Editing a nanobody against a DjlA N-terminal domain protein

The starting design is a 126-residue nanobody, modelled against a co-chaperone DjlA N-terminal domain-containing protein from Bacteroidales. Plausible as they may look, all the structures and binding effects here are computed, not measured.

Target sequence: MNVILSKQEKYAIVSVLIKIMEADGIIDPHEVEFLDGVLVDLNISEQEMEIIQEYDLGQDIAIIKQLSNEKMNAAKELFIKMAKCDGYADPRELQIISSLA

Starting nanobody: QVQLVESGGGSVQAGGSLRLSCAASGNISSLKVYGWFRQAPGKEREGVAALTIRLRYTYYADSVKGRFTVSLDNAKNTVYLQMNSLKPEDTALYYCAAADRNIYLNTDNEDDYSYWGQGTQVTVSA

The two are predicted to dock like this:
């Protein structure tokens, strides 16, 4: 990810990725692997994950809708990649992504 | 190479509790998932619980939901299985297992786990 994100922006983006991964109640290993890569790239610690897990979708949406166009495009690319990790996008995952538009 | 060593097994009356531990050592940085399995006499080994190491997602067999809790102390590289409200049907040899790949968290996937402990016996008397 080539943009510089604030701490709260990172947390909201990761929180949405988690919610996309959880959307159908089945934890797909391809999505877990993708998320692991994002956590390494963003340097998210185990302690920060505890904070991120407390974010709700409303909080996530509020932060993400304030992103600049460049940051918004980068975030949407991650959300879409997560939803398509196994070559198949679940409608519940797409619903979360559409709520950010 | 990864080594898994279970402990905490024993005998307990129905309704009691036990806490199993599994200490991991060796090249453990590659590990992604821990699992707990059990094998009762005359039965096939079955999955009991699983936990992803980084994200801490858990999965439980229906027969143990609400009674068993899997957890991880990452600083000690030790995974636990807290077993409450034990029943005679829980009597089995309990195995710790680990996968070095992300896998679906369910209870029917023992072939996805690359590393196994020796097992620890849990006996629940009526």
């Amino acid at each position: 990810m080539n943009v510089i994100l604030s701490k709260q922006e990172k947390y909201a983006i990761v929180s949405v990725l988690i919610k996309i991964m959880e959307a159908d109640g089945i934890i797909d290993p391809h999505e877990v692997e993708f998320l692991d890569g994002v956590l390494v790239d963003l340097n998210i610690s185990e302690q920060e994950m505890e904070i991120i897990q407390e974010y709700d979708l409303g909080q996530d949406i509020a932060i993400i809708k304030q992103l600049s166009n460049e940051k918004m495009n980068a975030a949407k690319e991650l959300f879409i990649k997560m939803a398509k990790c196994d070559g198949y996008a679940d409608p519940r995952e797409l619903q979360i992504i559409s709520s950010l538009a | 190479q990864v080594q898994l060593v279970e402990s905490g097994g024993g005998s307990v009356q129905a309704g009691g509790s036990l806490r199993l531990s599994c200490a991991a050592s060796g090249n453990i940085s590659s590990l992604k998932v821990y699992g707990w399995f059990r094998q009762a006499p005359g039965k096939e080994r079955e999955g009991v619980a699983a936990l992803t190491i980084r994200l801490r997602y858990t999965y439980y067999a229906d027969s143990v939901k609400g009674r068993f809790t899997v957890s991880l102390d990452n600083a000690k590289n030790t995974v636990y299985l807290q077993m409450n409200s034990l029943k005679p049907e829980d009597t089995a040899l309990y195995y710790c297992a680990a996968a070095d790949r992300n896998i679906y968290l369910n209870t029917d996937n023992e072939d996805d786990y690359s590393y196994w402990g020796q097992g620890t016996q849990v006996t629940v008397s009526a």

Numbering runs sequentially along each chain, without an antibody scheme. The nanobody sits on two of its binding loops. In CDR2, R54 rests on target L39, L55 on target M21 and L35, and Y57 on target M21, E22 and I27, while R56 forms a salt bridge with target E46. In CDR3, N102 and Y104 lie around target P29. Each round edits the running best and is judged against it.

Round 1 changes N to Y at position 102 and I to V at 103. N102 packs on target P29 and V32 and hydrogen-bonds to E33 and D36; I103 only grazes P29. For this variant, the predicted affinity improves, and it becomes the running best. Y102 lies against all four target residues and keeps the bond to D36, while V103 stays peripheral. Tyrosine plausibly helps by combining a broad ring with a hydrogen-bond donor, though the edits are not tested separately.

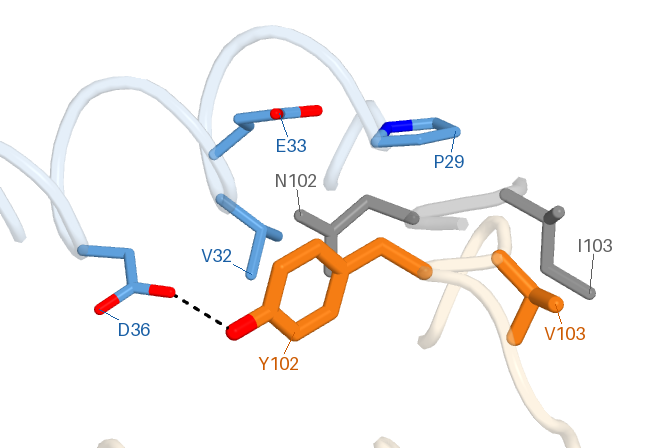
N to Y at 102 and I to V at 103 beside target P29, V32, E33 and D36, with old side chains gray, new ones orange and target residues blue. In every panel, a dashed line is a polar contact in that particular model; the text follows the consensus of the predictions, so the two can differ.

Round 2 changes T to S at position 58 and Y to R at 104. T58 hydrogen-bonds to target Q53; Y104 packs on target I26, D28 and P29 and bonds to D28. The pair is predicted to be roughly binding-neutral and is not kept. S58 scarcely reaches Q53, and R104 packs only on I26, so the lost contacts may matter little.

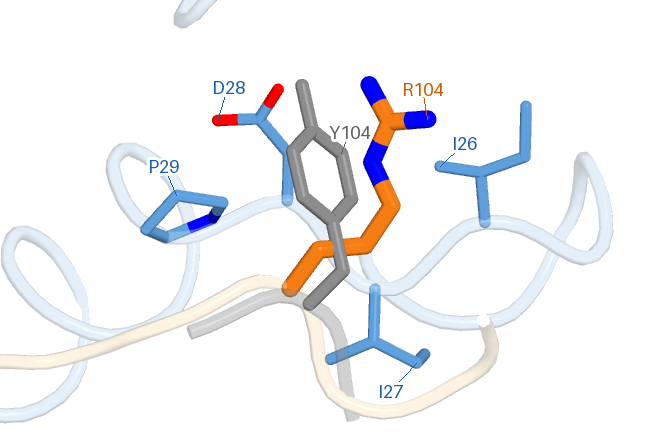
Y to R at 104, with target I26, I27, D28 and P29.

Round 3 changes Y to W at position 57 and Y to F at 59. Y57 packs on target I18, M21, E22, I27 and M49 and hydrogen-bonds to E22; Y59 leans on I27. Predicted affinity after these edits is greatly reduced. W57 shifts toward target V32 and L35 and loses the E22 bond, and F59 makes no lasting contact. The larger ring may fit the site poorly.

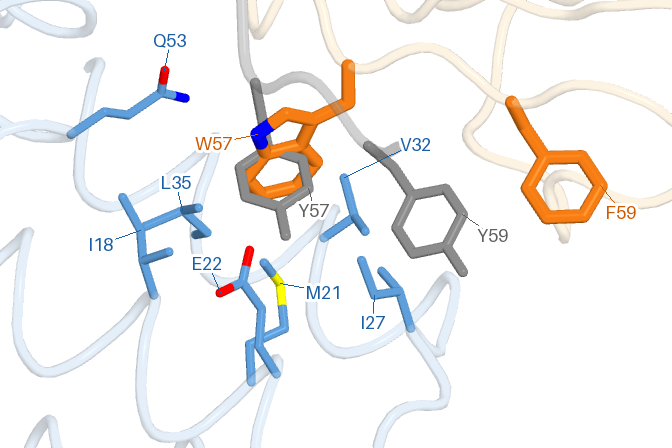
Y to W at 57 and Y to F at 59, with target I18, M21, E22, I27, V32 and L35.

Round 4 changes L to Q at position 55 and Y to E at 57. L55 packs on target L35, D36 and L39, and Y57 occupies its site around target M21. For this variant, the computed affinity declines sharply. No reliable pose emerges, probably because polar groups suit this largely greasy patch badly.

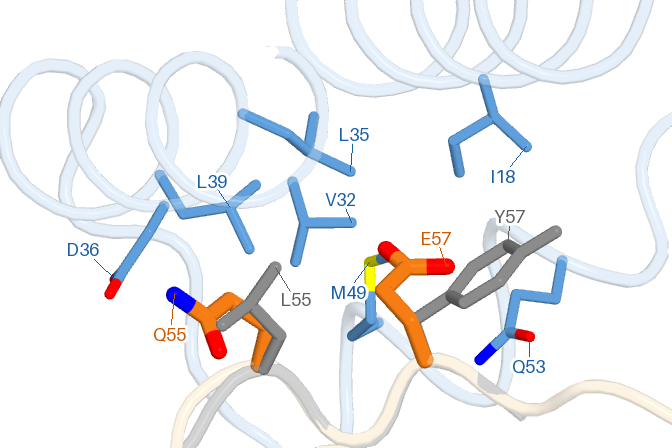
L to Q at 55 and Y to E at 57, laid onto the earlier pose near target I18, L35, L39 and M49.

Round 5 changes Y to W at position 102 and Y to F at 104. These tyrosines hydrogen-bond to target D36 and D28, respectively. The pair is a predicted loss for binding. Both new rings preserve the packing, but neither makes the hydrogen bond. Since round 2 tolerates losing the D28 bond, the D36 bond is the likelier cost.

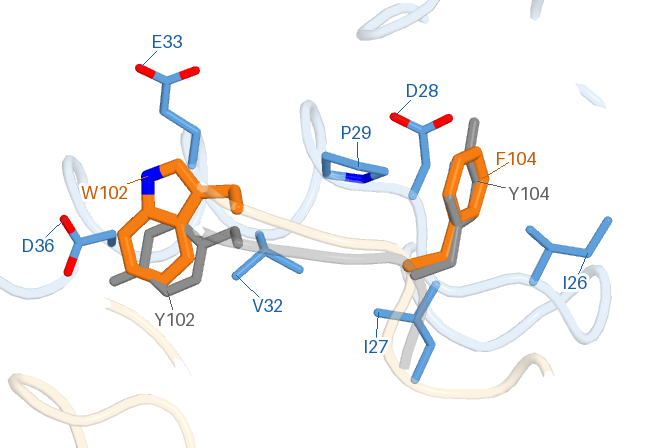
Y to W at 102 and Y to F at 104, with target D28, P29, V32, E33 and D36.

Round 6 changes R to L at position 54 and Y to I at 102. Both old residues engage target D36, R54 by a salt bridge and Y102 by its hydrogen bond. Modelled affinity afterward is reduced. L54 merely brushes target E46, and I102 packs on target P29, V32 and E33. The acidic D36 loses both partners, a likely reason for the decline.

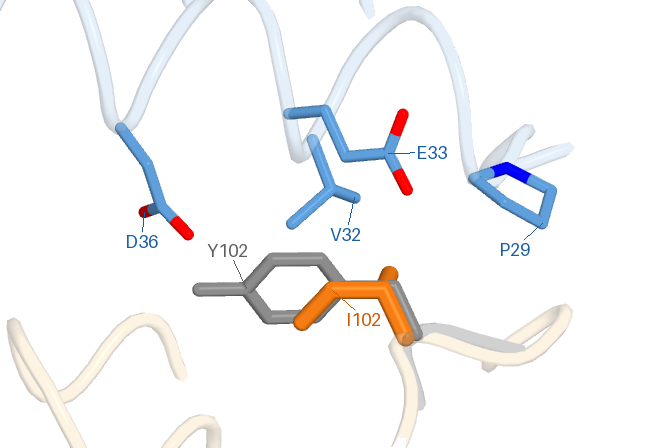
Y to I at 102, with target P29, V32, E33 and D36.

Round 7 changes Y to G at position 59 and V to A at 103. Y59 packs on target I27, while V103 grazes I27 and P29. For this variant, the predicted affinity falls steeply. G59 loses contact, A103 just reaches P29, and binder L55 and R56 lose some packing. Glycine may loosen the strand supporting CDR2, though the contacts cannot establish that.

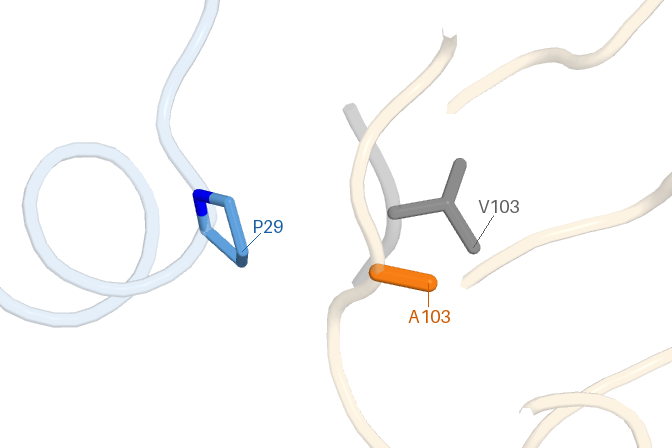
V to A at 103, with target P29.

Round 8 changes Y to E at position 57 and Y to F at 104. Y57 bonds to target E22, and Y104 to target D28. Together the edits are a large predicted loss for binding. Again the pose is uncertain. E57, shared with round 4, is the main suspect, since it removes a ring and places a negative charge near E22.

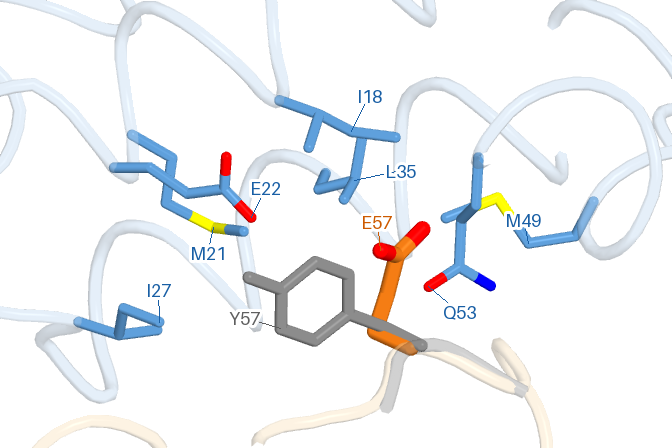
Y to E at 57, laid onto the earlier pose near target I18, M21, E22 and I27.

Round 9 changes I to T at position 28 and N to D at 106. Binder I28 has no stable contact; N106 packs on target I26 and I27 and hydrogen-bonds to the backbone of G25 and I27. Expected affinity after these edits is reduced. Neither new residue holds the target. Aspartate's charge may be unwelcome near this acid-rich loop.

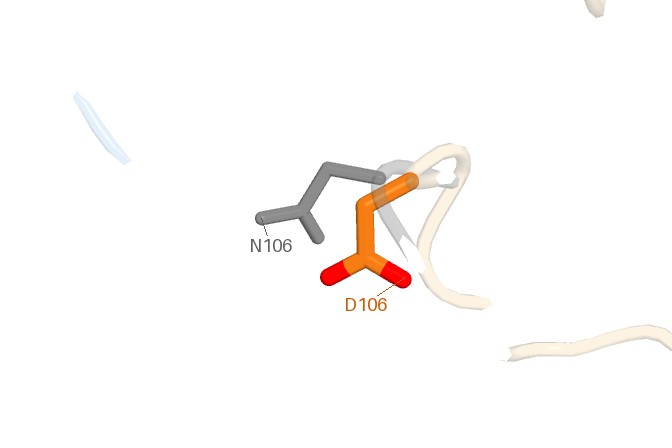
N to D at 106, with the old binder laid onto the new pose and no target residue close enough to draw.

Round 10 changes T to I at position 52 and N to S at 106. T52 only skims target V32, and N106 holds the target loop at G25 to I27. For this variant, the predicted affinity improves greatly, making it the running best. I52 packs on V32, while S106 lets go of the loop. Binder R54 now also reaches target L39 and the I44 backbone, and L55 moves onto target M49. Better hydrophobic fit and a resettled CDR2 could outweigh the lost bonds.

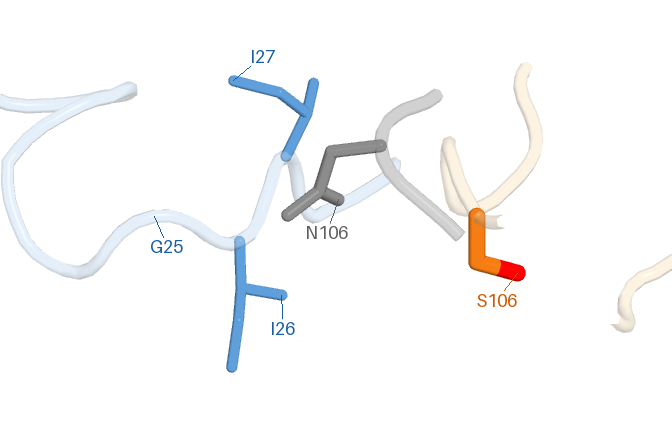
N to S at 106, with target G25, I26 and I27.

Round 11 changes K to D at position 32 and S back to N at 106. Binder K32 lightly touches target D36; S106 has no persistent contact. The pair is a large computed loss for binding. D32 is out of contact, N106 packs on target I26 without its former bonds, and the recent gains at R54 and L55 disappear. Charge repulsion near D36, crowding at 106, or both could be responsible.

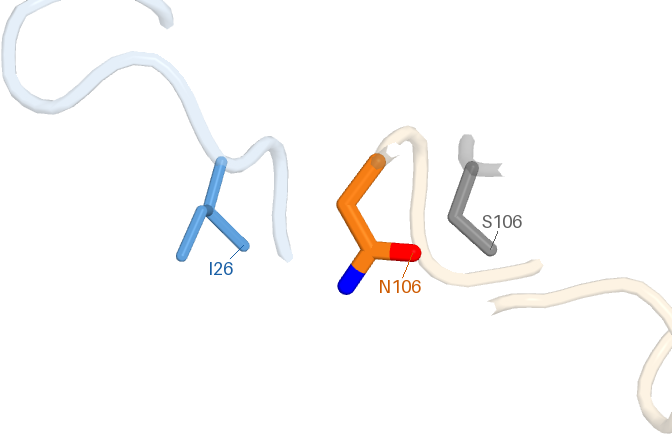
S to N at 106, with target I26.

Round 12 changes R to M at position 54 and Y to M at 102. R54 engages target D36, L39 and the I44 backbone; Y102 spans target P29 to D36. Predicted affinity afterward is much reduced. M54 packs only on D36, and M102 only on P29 and V32. Methionine cannot replace the salt bridge or hydrogen bonds, which probably explains the drop.

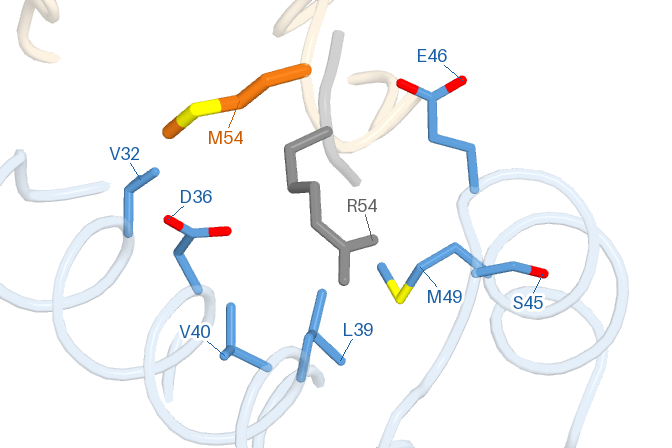
R to M at 54, with target D36, L39, V40 and E46.

Round 13 changes R to Y at position 54 and Y to W at 104. R54 pairs with target D36, and Y104 packs on target I26, D28 and P29. For this variant, the modelled affinity declines sharply. W104 adds target I27, but Y54 hardly reaches the target, and binder L55 loses target L35, M49 and Q53. Losing the arginine seems the likelier cause.

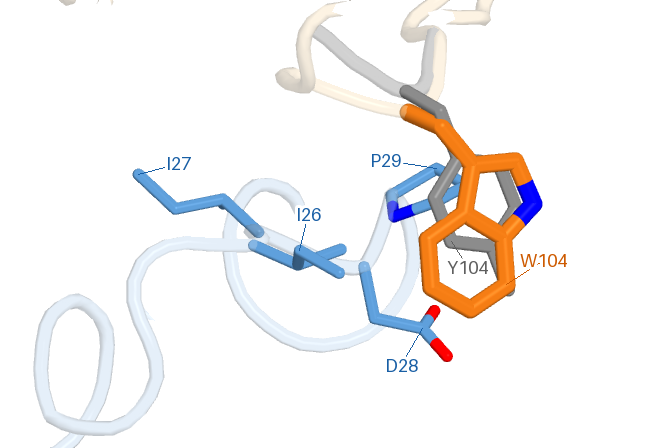
Y to W at 104, with target I26, I27, D28 and P29.

Round 14 changes I to L at position 52 and R to H at 56. I52 packs on target V32; R56 packs on target E46, M49 and E50 and forms salt bridges with both glutamates. The pair is a predicted loss for binding. L52 still meets V32, but H56 trades the salt bridges for hydrogen bonds, presumably a poorer match for two negative charges.

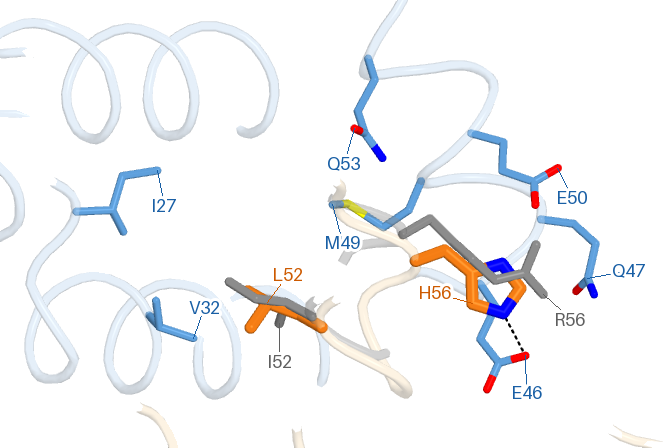
I to L at 52 and R to H at 56, with target V32, E46, M49 and E50.

Round 15 changes I to F at position 52 and R to K at 56, where the old residues hold target V32 and the E46/E50 pair. Computed affinity after these edits is reduced. F52 keeps V32, while K56 packs on the glutamates without salt bridges. Arginine's broad charged tip may matter as well as its charge, although position 52 could also contribute.

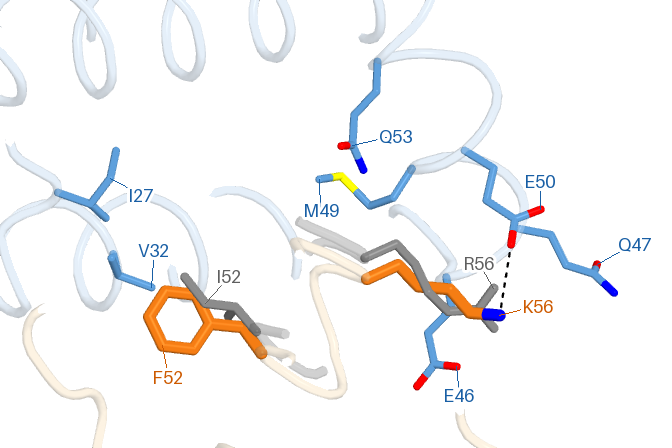
I to F at 52 and R to K at 56, with target V32, E46, M49 and E50.

Round 16 changes S to G at position 106 and D to E at 112. Neither old residue touches the target consistently. For this variant, the predicted affinity improves, and it becomes the running best. G106 grazes target G25 and I26, E112 stays clear, and binder L105 gains a backbone-to-backbone hydrogen bond with target I27. Glycine may let the loops approach, but that bond also appears in losing variants and cannot alone explain the gain.

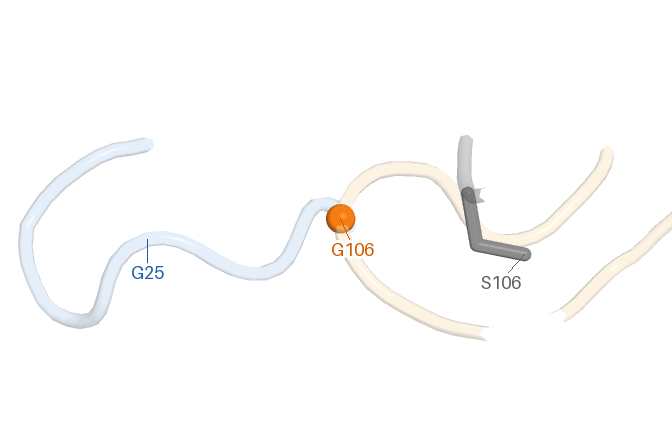
S to G at 106, with target G25.

Round 17 changes I to L at position 53 and Y to S at 102. I53 brushes target E46, and Y102 covers target P29, V32, E33 and D36. The pair is an expected loss for binding. L53 remains marginal, while S102 keeps only P29 packing and bonds to E33. Serine is probably too small to cover this surface.

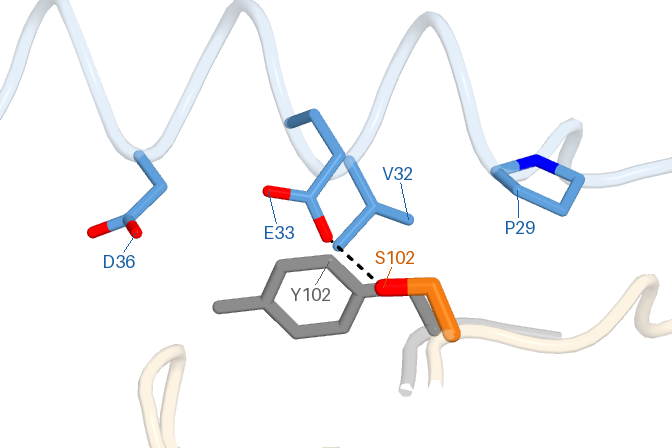
Y to S at 102, with target P29, V32, E33 and D36.

The best design overall comes from round 16. It carries I52, Y102, V103, G106 and E112, has a confidently modelled interface, and is predicted to bind far better than the start.

Final nanobody: QVQLVESGGGSVQAGGSLRLSCAASGNISSLKVYGWFRQAPGKEREGVAALIIRLRYTYYADSVKGRFTVSLDNAKNTVYLQMNSLKPEDTALYYCAAADRYVYLGTDNEDEYSYWGQGTQVTVSA

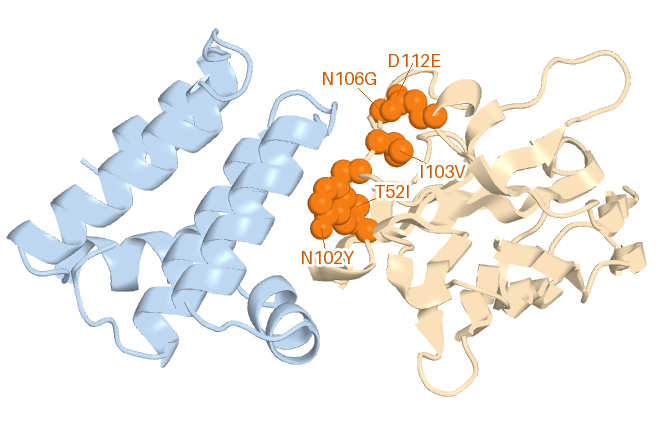
The whole final complex, with the target pale blue, the binder pale orange and side chains that differ from the start as orange spheres.

Because the edits come in pairs, individual preferences remain inferences. The predictions favor a hydrophobic core in CDR2: I52 on target V32, L55 on target M21, L35 and M49, and Y57 covering target I18, M21 and I27 while bonding to E22. Around it they favor arginines facing the target's acids, R54 for D36 and R56 for E46 and E50. In CDR3 they favor tyrosine at 102, for both packing and its bond to target D36, and a small residue at 106; position 104 appears more tolerant. They argue against acids at binder positions 32, 57 and 106, glycine at 59, and replacements that give up either arginine's salt bridges or the hydrogen bonds of Y57 and Y102.